# Mutating a minibinder against a DUF222 domain-containing protein

The target was a DUF222 domain-containing protein from Mycobacteriales.

Target sequence: MNPHRPRKPRPEVPAVALLREWREHVEQTERRVRDGDYGYYTGCECCDGIVLTDARDRLESIMRNGGRRAHRLRIAVESLDRRFLLVTAEDPNSWRSQPWWRRRVPHG

Starting binder: PSSNLLWVLMKSMMAKFNKEGVSMDVLKSFSEEDFVDIFALVEKKAGRSLNDSREVHRAVKDMPISDLQEITRIVAKAKQ

A model of the two together, with the target as the first chain:
Amino acid sequence: MNPHRPRKPRPEVPAVALLREWREHVEQTERRVRDGDYGYYTGCECCDGIVLTDARDRLESIMRNGGRRAHRLRIAVESLDRRFLLVTAEDPNSWRSQPWWRRRVPHG
Amino acid sequence: PSSNLLWVLMKSMMAKFNKEGVSMDVLKSFSEEDFVDIFALVEKKAGRSLNDSREVHRAVKDMPISDLQEITRIVAKAKQ
């Protein structure tokens, strides 16, 4: 260990962990639609999904800033985004100030 | 608070109201600006600042539904 190297003030969340969180939200949403939980707020799982969309904000920043090195990440995120769009519709109660991934509601 | 935290507040309250069997109609009637006022009252009731999405969600989840309803009533009355 090099005692003269300063510690970083906060470790960054790796992209793979953010991708797992976004995948989890997509999979939760797919389960809700499969189980007939259409429309606005049908159970406790929506509460956990609420915070999981923060992962998509952070993935957007990484993809925007990552150039060619983010190519594989972009492919993975876009695949999940397509799955999410298939099981959601536009949320009529959403705010236009929010990114598109926050303006969705489960829909079969 | 940021627009993201206000959104998390709104969604967390909607989920809480739904879980408790309380109509969400009052929440749907509020603008984003109204949630600034709601956020301040939630922080006051919680007795602390709420600085990220998990803190906001947790504060709403843990708060008695009657307190959340009183907060919505205060803000709804003030906007008349």

Every structure and outcome here was computed rather than measured.

## Step 1: Lys61→Met

On its own, Lys61→Met in helix 4 was predicted to tighten binding. Lysine had no steady contact, whereas methionine rested against the target's Gly43. The binder's His57 also gained a hydrogen bond to that glycine's backbone, suggesting that an uncharged side chain let the helix settle against this loop. The variant became the parent, the design on which further mutations were built.

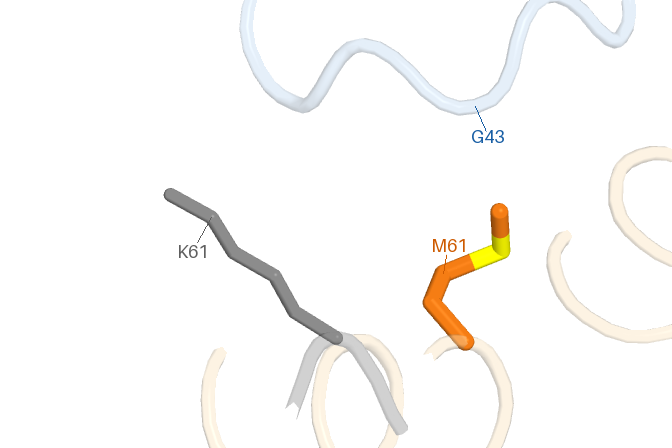
Lys61→Met beside the target's Gly43, with the old side chain gray, the new one orange and the target blue. Each close-up shows one of several predicted models, with close polar atoms joined by dashes; the text counts only contacts that most of the models share.

## Step 2: Val8→Ile, Ser12→Tyr, Glu32→Ile and His57→Asn

With Val8→Ile, Ser12→Tyr, Glu32→Ile and His57→Asn, predicted binding deteriorated sharply. No reliable pose emerged, and the set was dropped. In the parent, Glu32 hydrogen-bonded to the target's Ser97, which an isoleucine side chain cannot do, but any of the four could have been responsible.

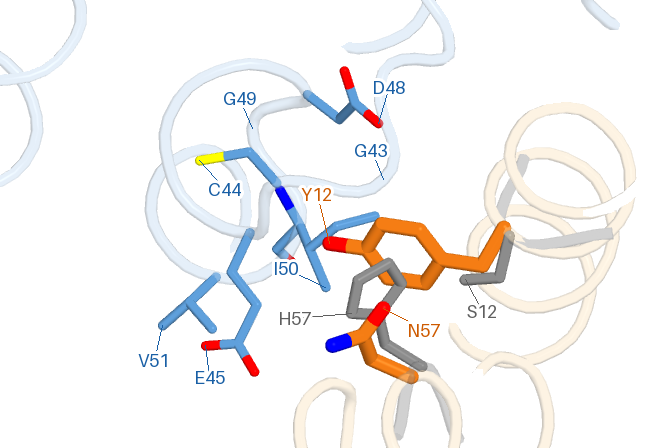
His57→Asn and Ser12→Tyr overlaid on the parent's pose, near the target's Gly43, Glu45 and Ile50.

## Step 3: Met10→Gln

Next came Met10→Gln in helix 1, and computed affinity improved. Like methionine, glutamine lay against the target's Trp95, but its amide added a hydrogen bond to the backbone of Asn93. That apparently outweighed the loss of hydrogen bonds from the binder's Asn4, and the mutation was kept.

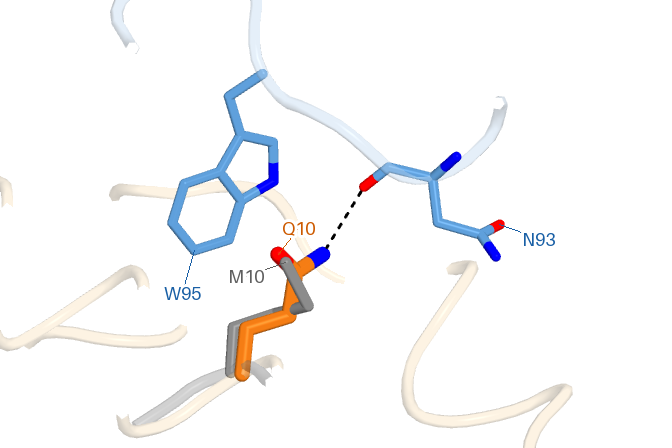
Met10→Gln with the target's Asn93 and Trp95.

## Step 4: Met24→Pro, Glu33→Asp, Thr72→Val and Lys77→Leu

Together, Met24→Pro, Glu33→Asp, Thr72→Val and Lys77→Leu were predicted to loosen binding. Only Met24 had steadily touched the target, at Tyr41. Proline lost that contact and may have disturbed helix 2, though its effect was not isolated. The parent stayed.

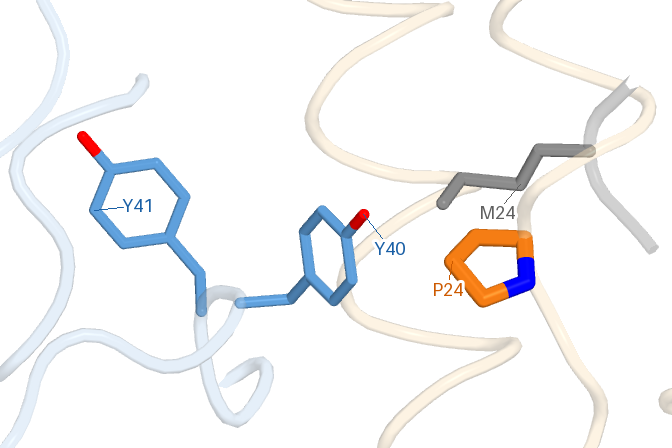
Met24→Pro near the target's Tyr40 and Tyr41.

## Step 5: Asn18→Thr, Phe30→Pro, Ser53→Thr and Met61→Leu

For Asn18→Thr, Phe30→Pro, Ser53→Thr and Met61→Leu, modelled binding fell steeply. Thr18 lost a hydrogen bond to the target's Tyr41 backbone, Thr53 lost one to Asp54, and Leu61 only grazed Gly43. These losses may have added up, and the set was discarded.

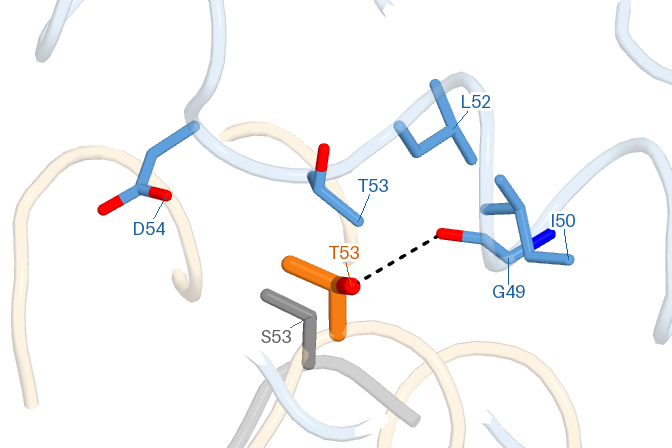
Ser53→Thr near the target's Ile50 and Asp54.

## Step 6: Lys11→Met, Lys19→Gln, Lys28→Arg and Ser31→Met

This step combined Lys11→Met, Lys19→Gln, Lys28→Arg and Ser31→Met, and predicted affinity worsened greatly. The binder could not be placed with confidence, and none was kept. The parent's Lys11 lay against the target's Tyr41, Asp48 and Ile50, so losing a positive charge beside an aspartate is one possible cause.

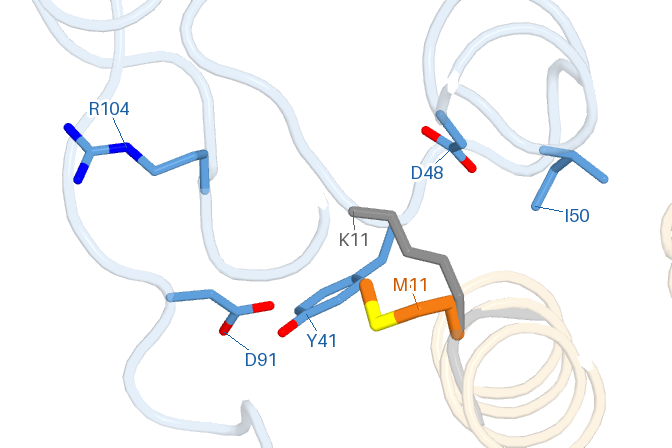
Lys11→Met overlaid on the parent's pose, among the target's Tyr41, Asp48, Ile50 and Asp91.

## Step 7: Trp7→Lys, Val8→Ala, Lys19→Leu and Glu32→Asp

The variant carrying Trp7→Lys, Val8→Ala, Lys19→Leu and Glu32→Asp was expected to bind far less tightly than the parent. Its pose was uncertain, and it was set aside. Trp7 had leaned on the target's Gln98 and Arg102. Lysine would replace that broad ring with a positive charge beside the arginine, which plausibly contributed.

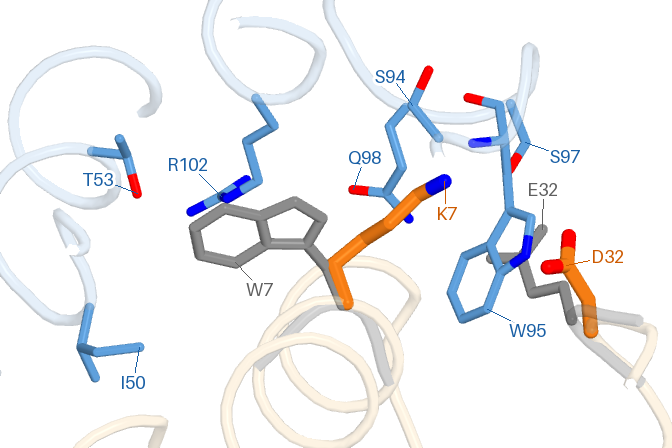
Trp7→Lys and Glu32→Asp overlaid on the parent's pose, near the target's Trp95, Ser97, Gln98 and Arg102.

## Step 8: Met14→Leu

With Met14→Leu in helix 1, predicted binding stayed about the same. Leucine kept the contact with the target's Tyr41 but gave up Asn93, suggesting that the latter mattered little from this position. The parent retained methionine.

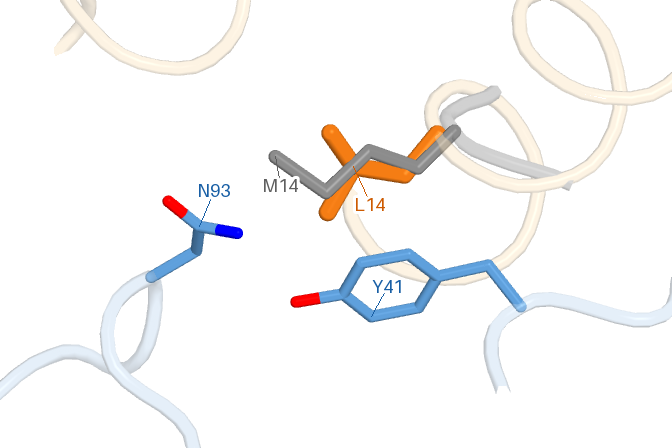
Met14→Leu with the target's Tyr41 and Asn93.

## Step 9: Val8→Thr

Val8→Thr followed in helix 1, and modelled affinity rose. The two similarly shaped side chains both touched the target's Ile50. Elsewhere, the binder's Asn4 regained a hydrogen bond to the target's Asp54, while Ser3 lost one to Gln98. That trade does not clearly explain the gain. Thr8 was carried forward.

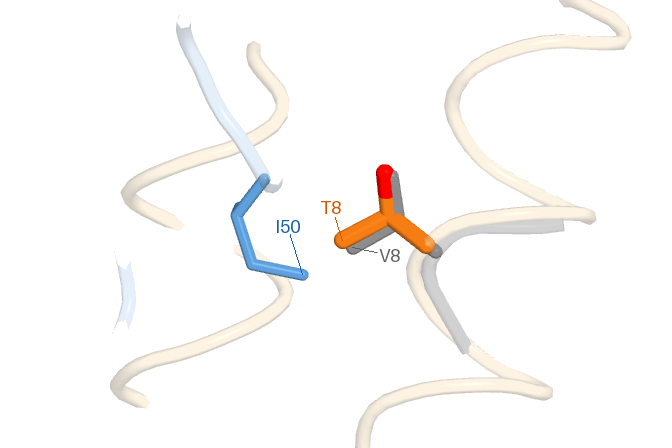
Val8→Thr beside the target's Ile50.

## Step 10: Met14→Ile

By itself, Met14→Ile was predicted to weaken binding greatly. Isoleucine kept the target's Tyr41 and lost Asn93, just as leucine had, so the contacts do not explain the difference. Its branch next to the backbone may have fitted helix 1 poorly. Methionine stayed.

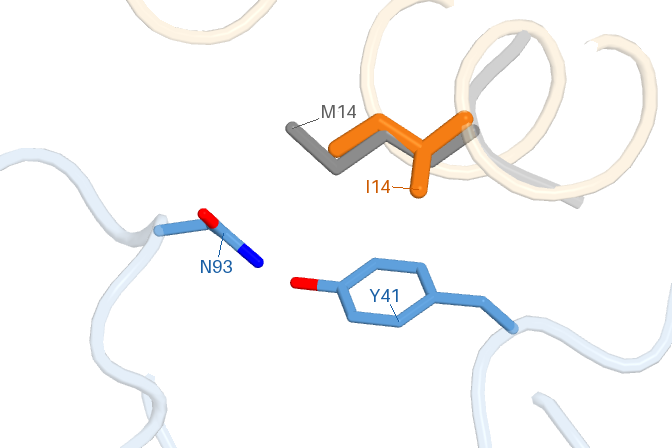
Met14→Ile with the target's Tyr41 and Asn93.

## Step 11: Phe35→Ile

For Phe35→Ile in helix 3, computed binding deteriorated. Both residues touched the target's Trp95, but an aromatic ring probably complemented the tryptophan better than a smaller, branched side chain did. Phe35 was retained.

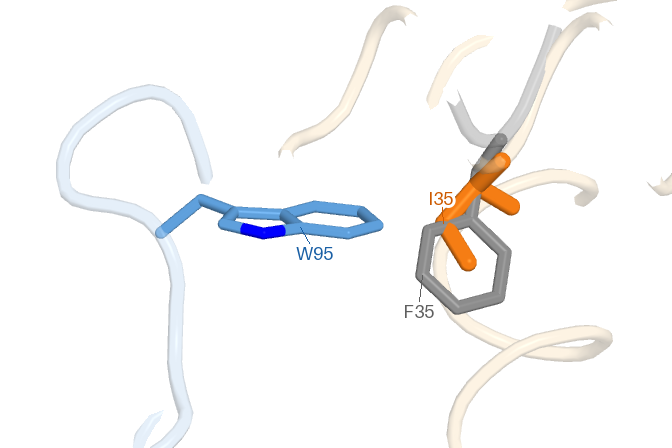
Phe35→Ile beside the target's Trp95.

## Step 12: Trp7→Tyr

Next was Trp7→Tyr in helix 1, and predicted affinity dropped. Tyrosine preserved the contacts with the target's Gln98 and Arg102, including a backbone hydrogen bond, but exchanged Ile50 for Ser94 and Trp95. The binder's Gln10 also lost its bond to the target's Asn93. The larger ring seemed to fill this site better, and Trp7 stayed.

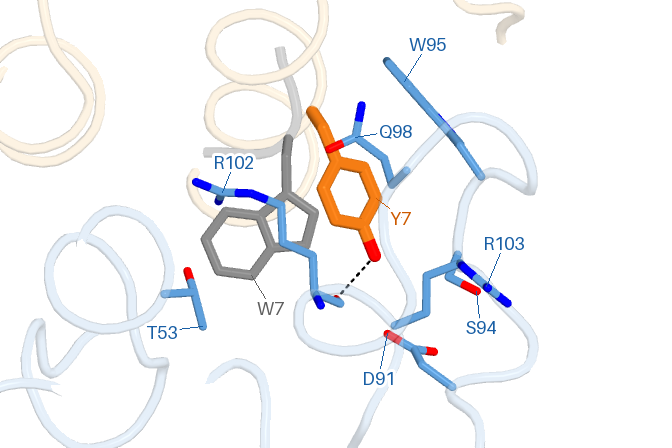
Trp7→Tyr among the target's Ser94, Trp95, Gln98 and Arg102.

## Step 13: Ala15→Met, Val22→Ala, Arg48→Lys and Thr72→Pro

Taken together, Ala15→Met, Val22→Ala, Arg48→Lys and Thr72→Pro were predicted to tighten binding. In helix 1, Ala15 had reached only the target's Tyr41, whereas methionine spread across Tyr40, Tyr41, Thr42 and Ile50. The binder's Lys11 and Lys19 gained salt bridges to the target's Asp91 and Glu45, respectively, although Thr8 lost its packing.

The other three positions made no steady contact. A long, flexible side chain covering a largely hydrophobic patch is therefore an attractive explanation, but Met15 was never tested alone. All four mutations entered the parent.

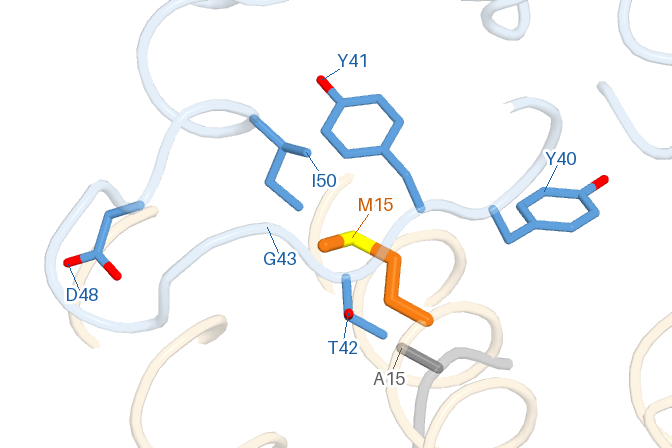
Ala15→Met among the target's Tyr40, Tyr41, Thr42 and Ile50.

## Step 14: Arg54→Lys

With Arg54→Lys in helix 4, modelled binding was essentially unchanged. Arginine had formed a salt bridge with the target's Asp48, while lysine merely brushed Val51. The bridge seemed dispensable, perhaps because the binder's Arg58 also paired with Asp48. The parent kept arginine.

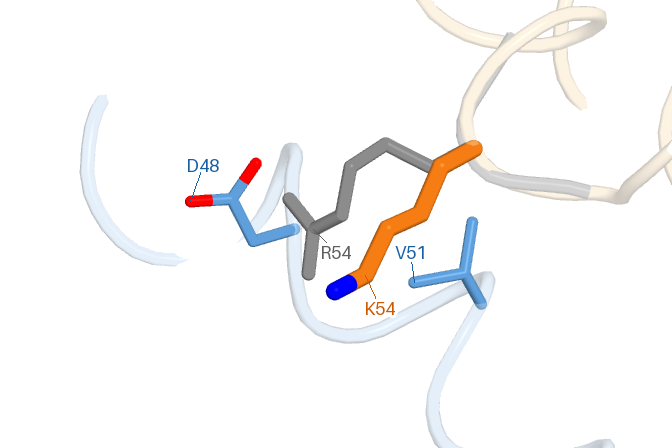
Arg54→Lys near the target's Asp48 and Val51.

## Step 15: Gln10→Arg

Gln10→Arg came next, and computed affinity fell sharply. Arginine kept both the hydrogen bond to the target's Asn93 backbone and the contact with Trp95. However, the binder's Met14, Met15 and Arg54 each lost an interaction, suggesting that the extra length or charge unsettled the wider interface. Gln10 stayed.

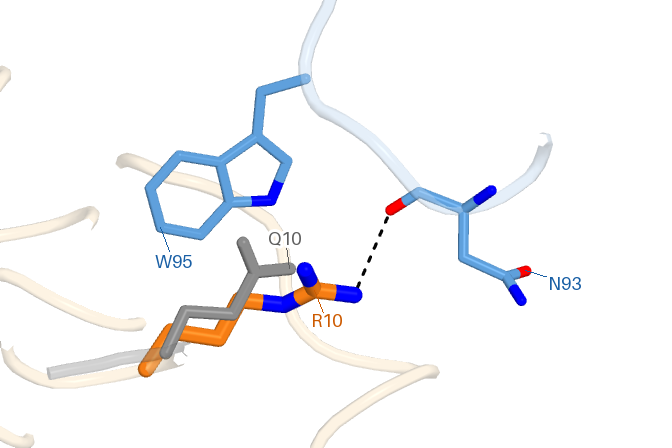
Gln10→Arg with the target's Asn93 and Trp95.

## Step 16: Asn4→Glu, Trp7→Tyr, Met15→Trp and His57→Lys

As a group, Asn4→Glu, Trp7→Tyr, Met15→Trp and His57→Lys were predicted to make binding much weaker. Glu4 gained a salt bridge to the target's Arg102, and Trp15 a hydrogen bond to Asp48. But the pose shifted: in helix 4, Lys57 lost histidine's contacts with the target's Asp48 and Ile50, and Ser53 lost Val51 and Asp54. The new bonds apparently could not compensate, and the set was dropped.

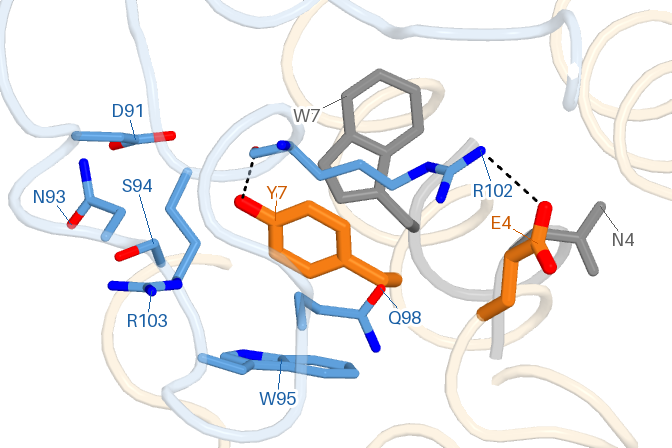
Trp7→Tyr and Asn4→Glu near the target's Trp95, Gln98 and Arg102.

## Step 17: Ser53→Glu

For Ser53→Glu in helix 4, predicted binding deteriorated severely. Serine had touched the target's Val51 and hydrogen-bonded to Asp54. Glutamate reached the target's Arg102 but brought a negative charge close to Asp54 and Asp57. Repulsion probably outweighed the new salt bridge, and Ser53 was retained.

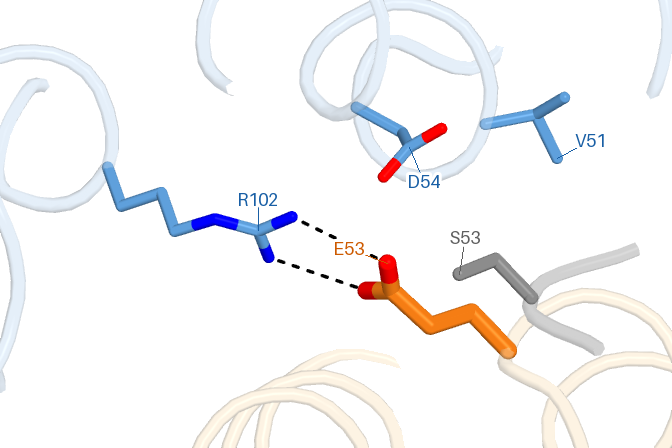
Ser53→Glu with the target's Val51, Asp54 and Arg102.

## Step 18: Met14→Gln, Lys19→Leu, Glu32→Leu and Arg54→Pro

This step introduced Met14→Gln, Lys19→Leu, Glu32→Leu and Arg54→Pro, and modelled affinity worsened greatly. There was no dependable pose to inspect. The mutations removed side chains that had bonded to the target's Glu45, Asp48, Ser97 and Gln98, and put a proline in helix 4, so several causes were possible. None was kept.

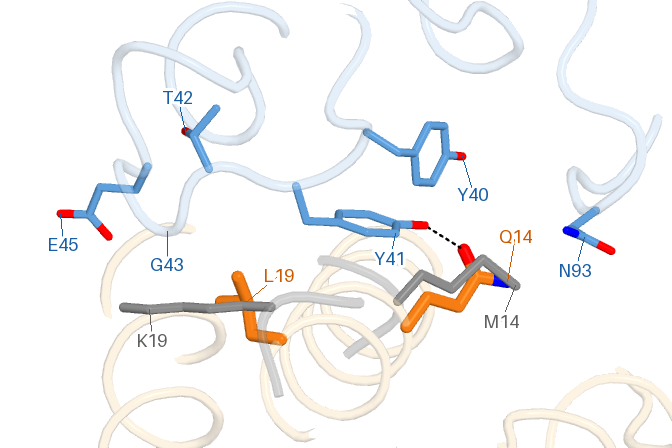
Met14→Gln and Lys19→Leu near the target's Tyr40, Glu45 and Asn93.

## Step 19: Phe30→Met

The Phe30→Met variant was expected to bind about as tightly as the parent. This loop position lost its backbone hydrogen bond to the target's Trp95 and only skimmed that residue, suggesting that neither the bond nor the phenyl ring was essential. The parent stayed.

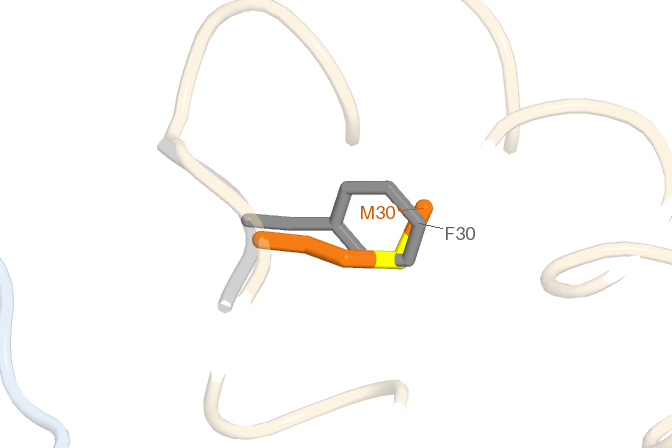
Phe30→Met, with no target residue close enough to be drawn.

## The resulting design

The best design came from step 13 and was predicted to bind far better than the start, with a confidently modelled interface. It carried Val8→Thr, Met10→Gln, Ala15→Met, Val22→Ala, Arg48→Lys, Lys61→Met and Thr72→Pro.

Final binder: PSSNLLWTLQKSMMMKFNKEGASMDVLKSFSEEDFVDIFALVEKKAGKSLNDSREVHRAVMDMPISDLQEIPRIVAKAKQ

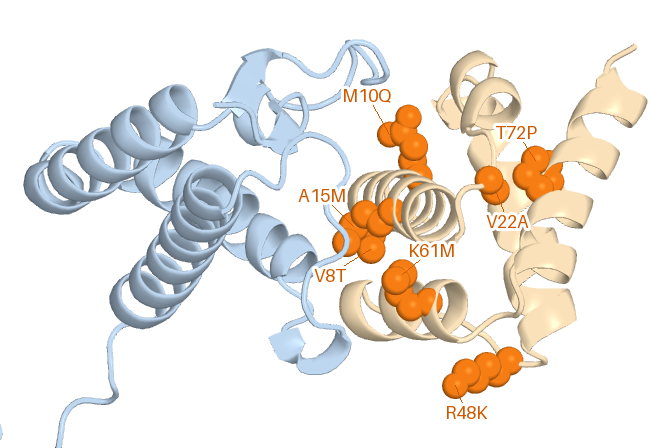
The whole final complex, with the target pale blue, the binder pale orange and side chains that differ from the start as orange spheres.

## What this target wants from a binder

The predictions favored surrounding the target's Trp95 with the binder's Leu6, Gln10, Glu32 and Phe35. Position 35 did better with an aromatic ring, and position 10 with a neutral amide that could bond to the target's Asn93 backbone. Glu32 added hydrogen bonds to the target's Ser97 and Gln98, though it was never changed alone. Against the target's Arg102, position 7 preferred tryptophan to tyrosine.

Around the target's Tyr40 and Tyr41, the models favored methionine or leucine at binder position 14 and, less certainly, methionine at 15, supported by Asn18 and Met24. Thr8 and Met61 each helped when introduced, although neither held a steady contact in the final complex.

The target's acidic Asp91, Glu45 and Asp48 were met by the binder's Lys11, Lys19, Arg54 and Arg58, while a small serine at binder position 53 suited the target's Asp54. The predictions argued most directly against glutamate at 53, arginine at 10 and isoleucine at 14, and they did not reward new salt bridges that came at the expense of the surrounding fit.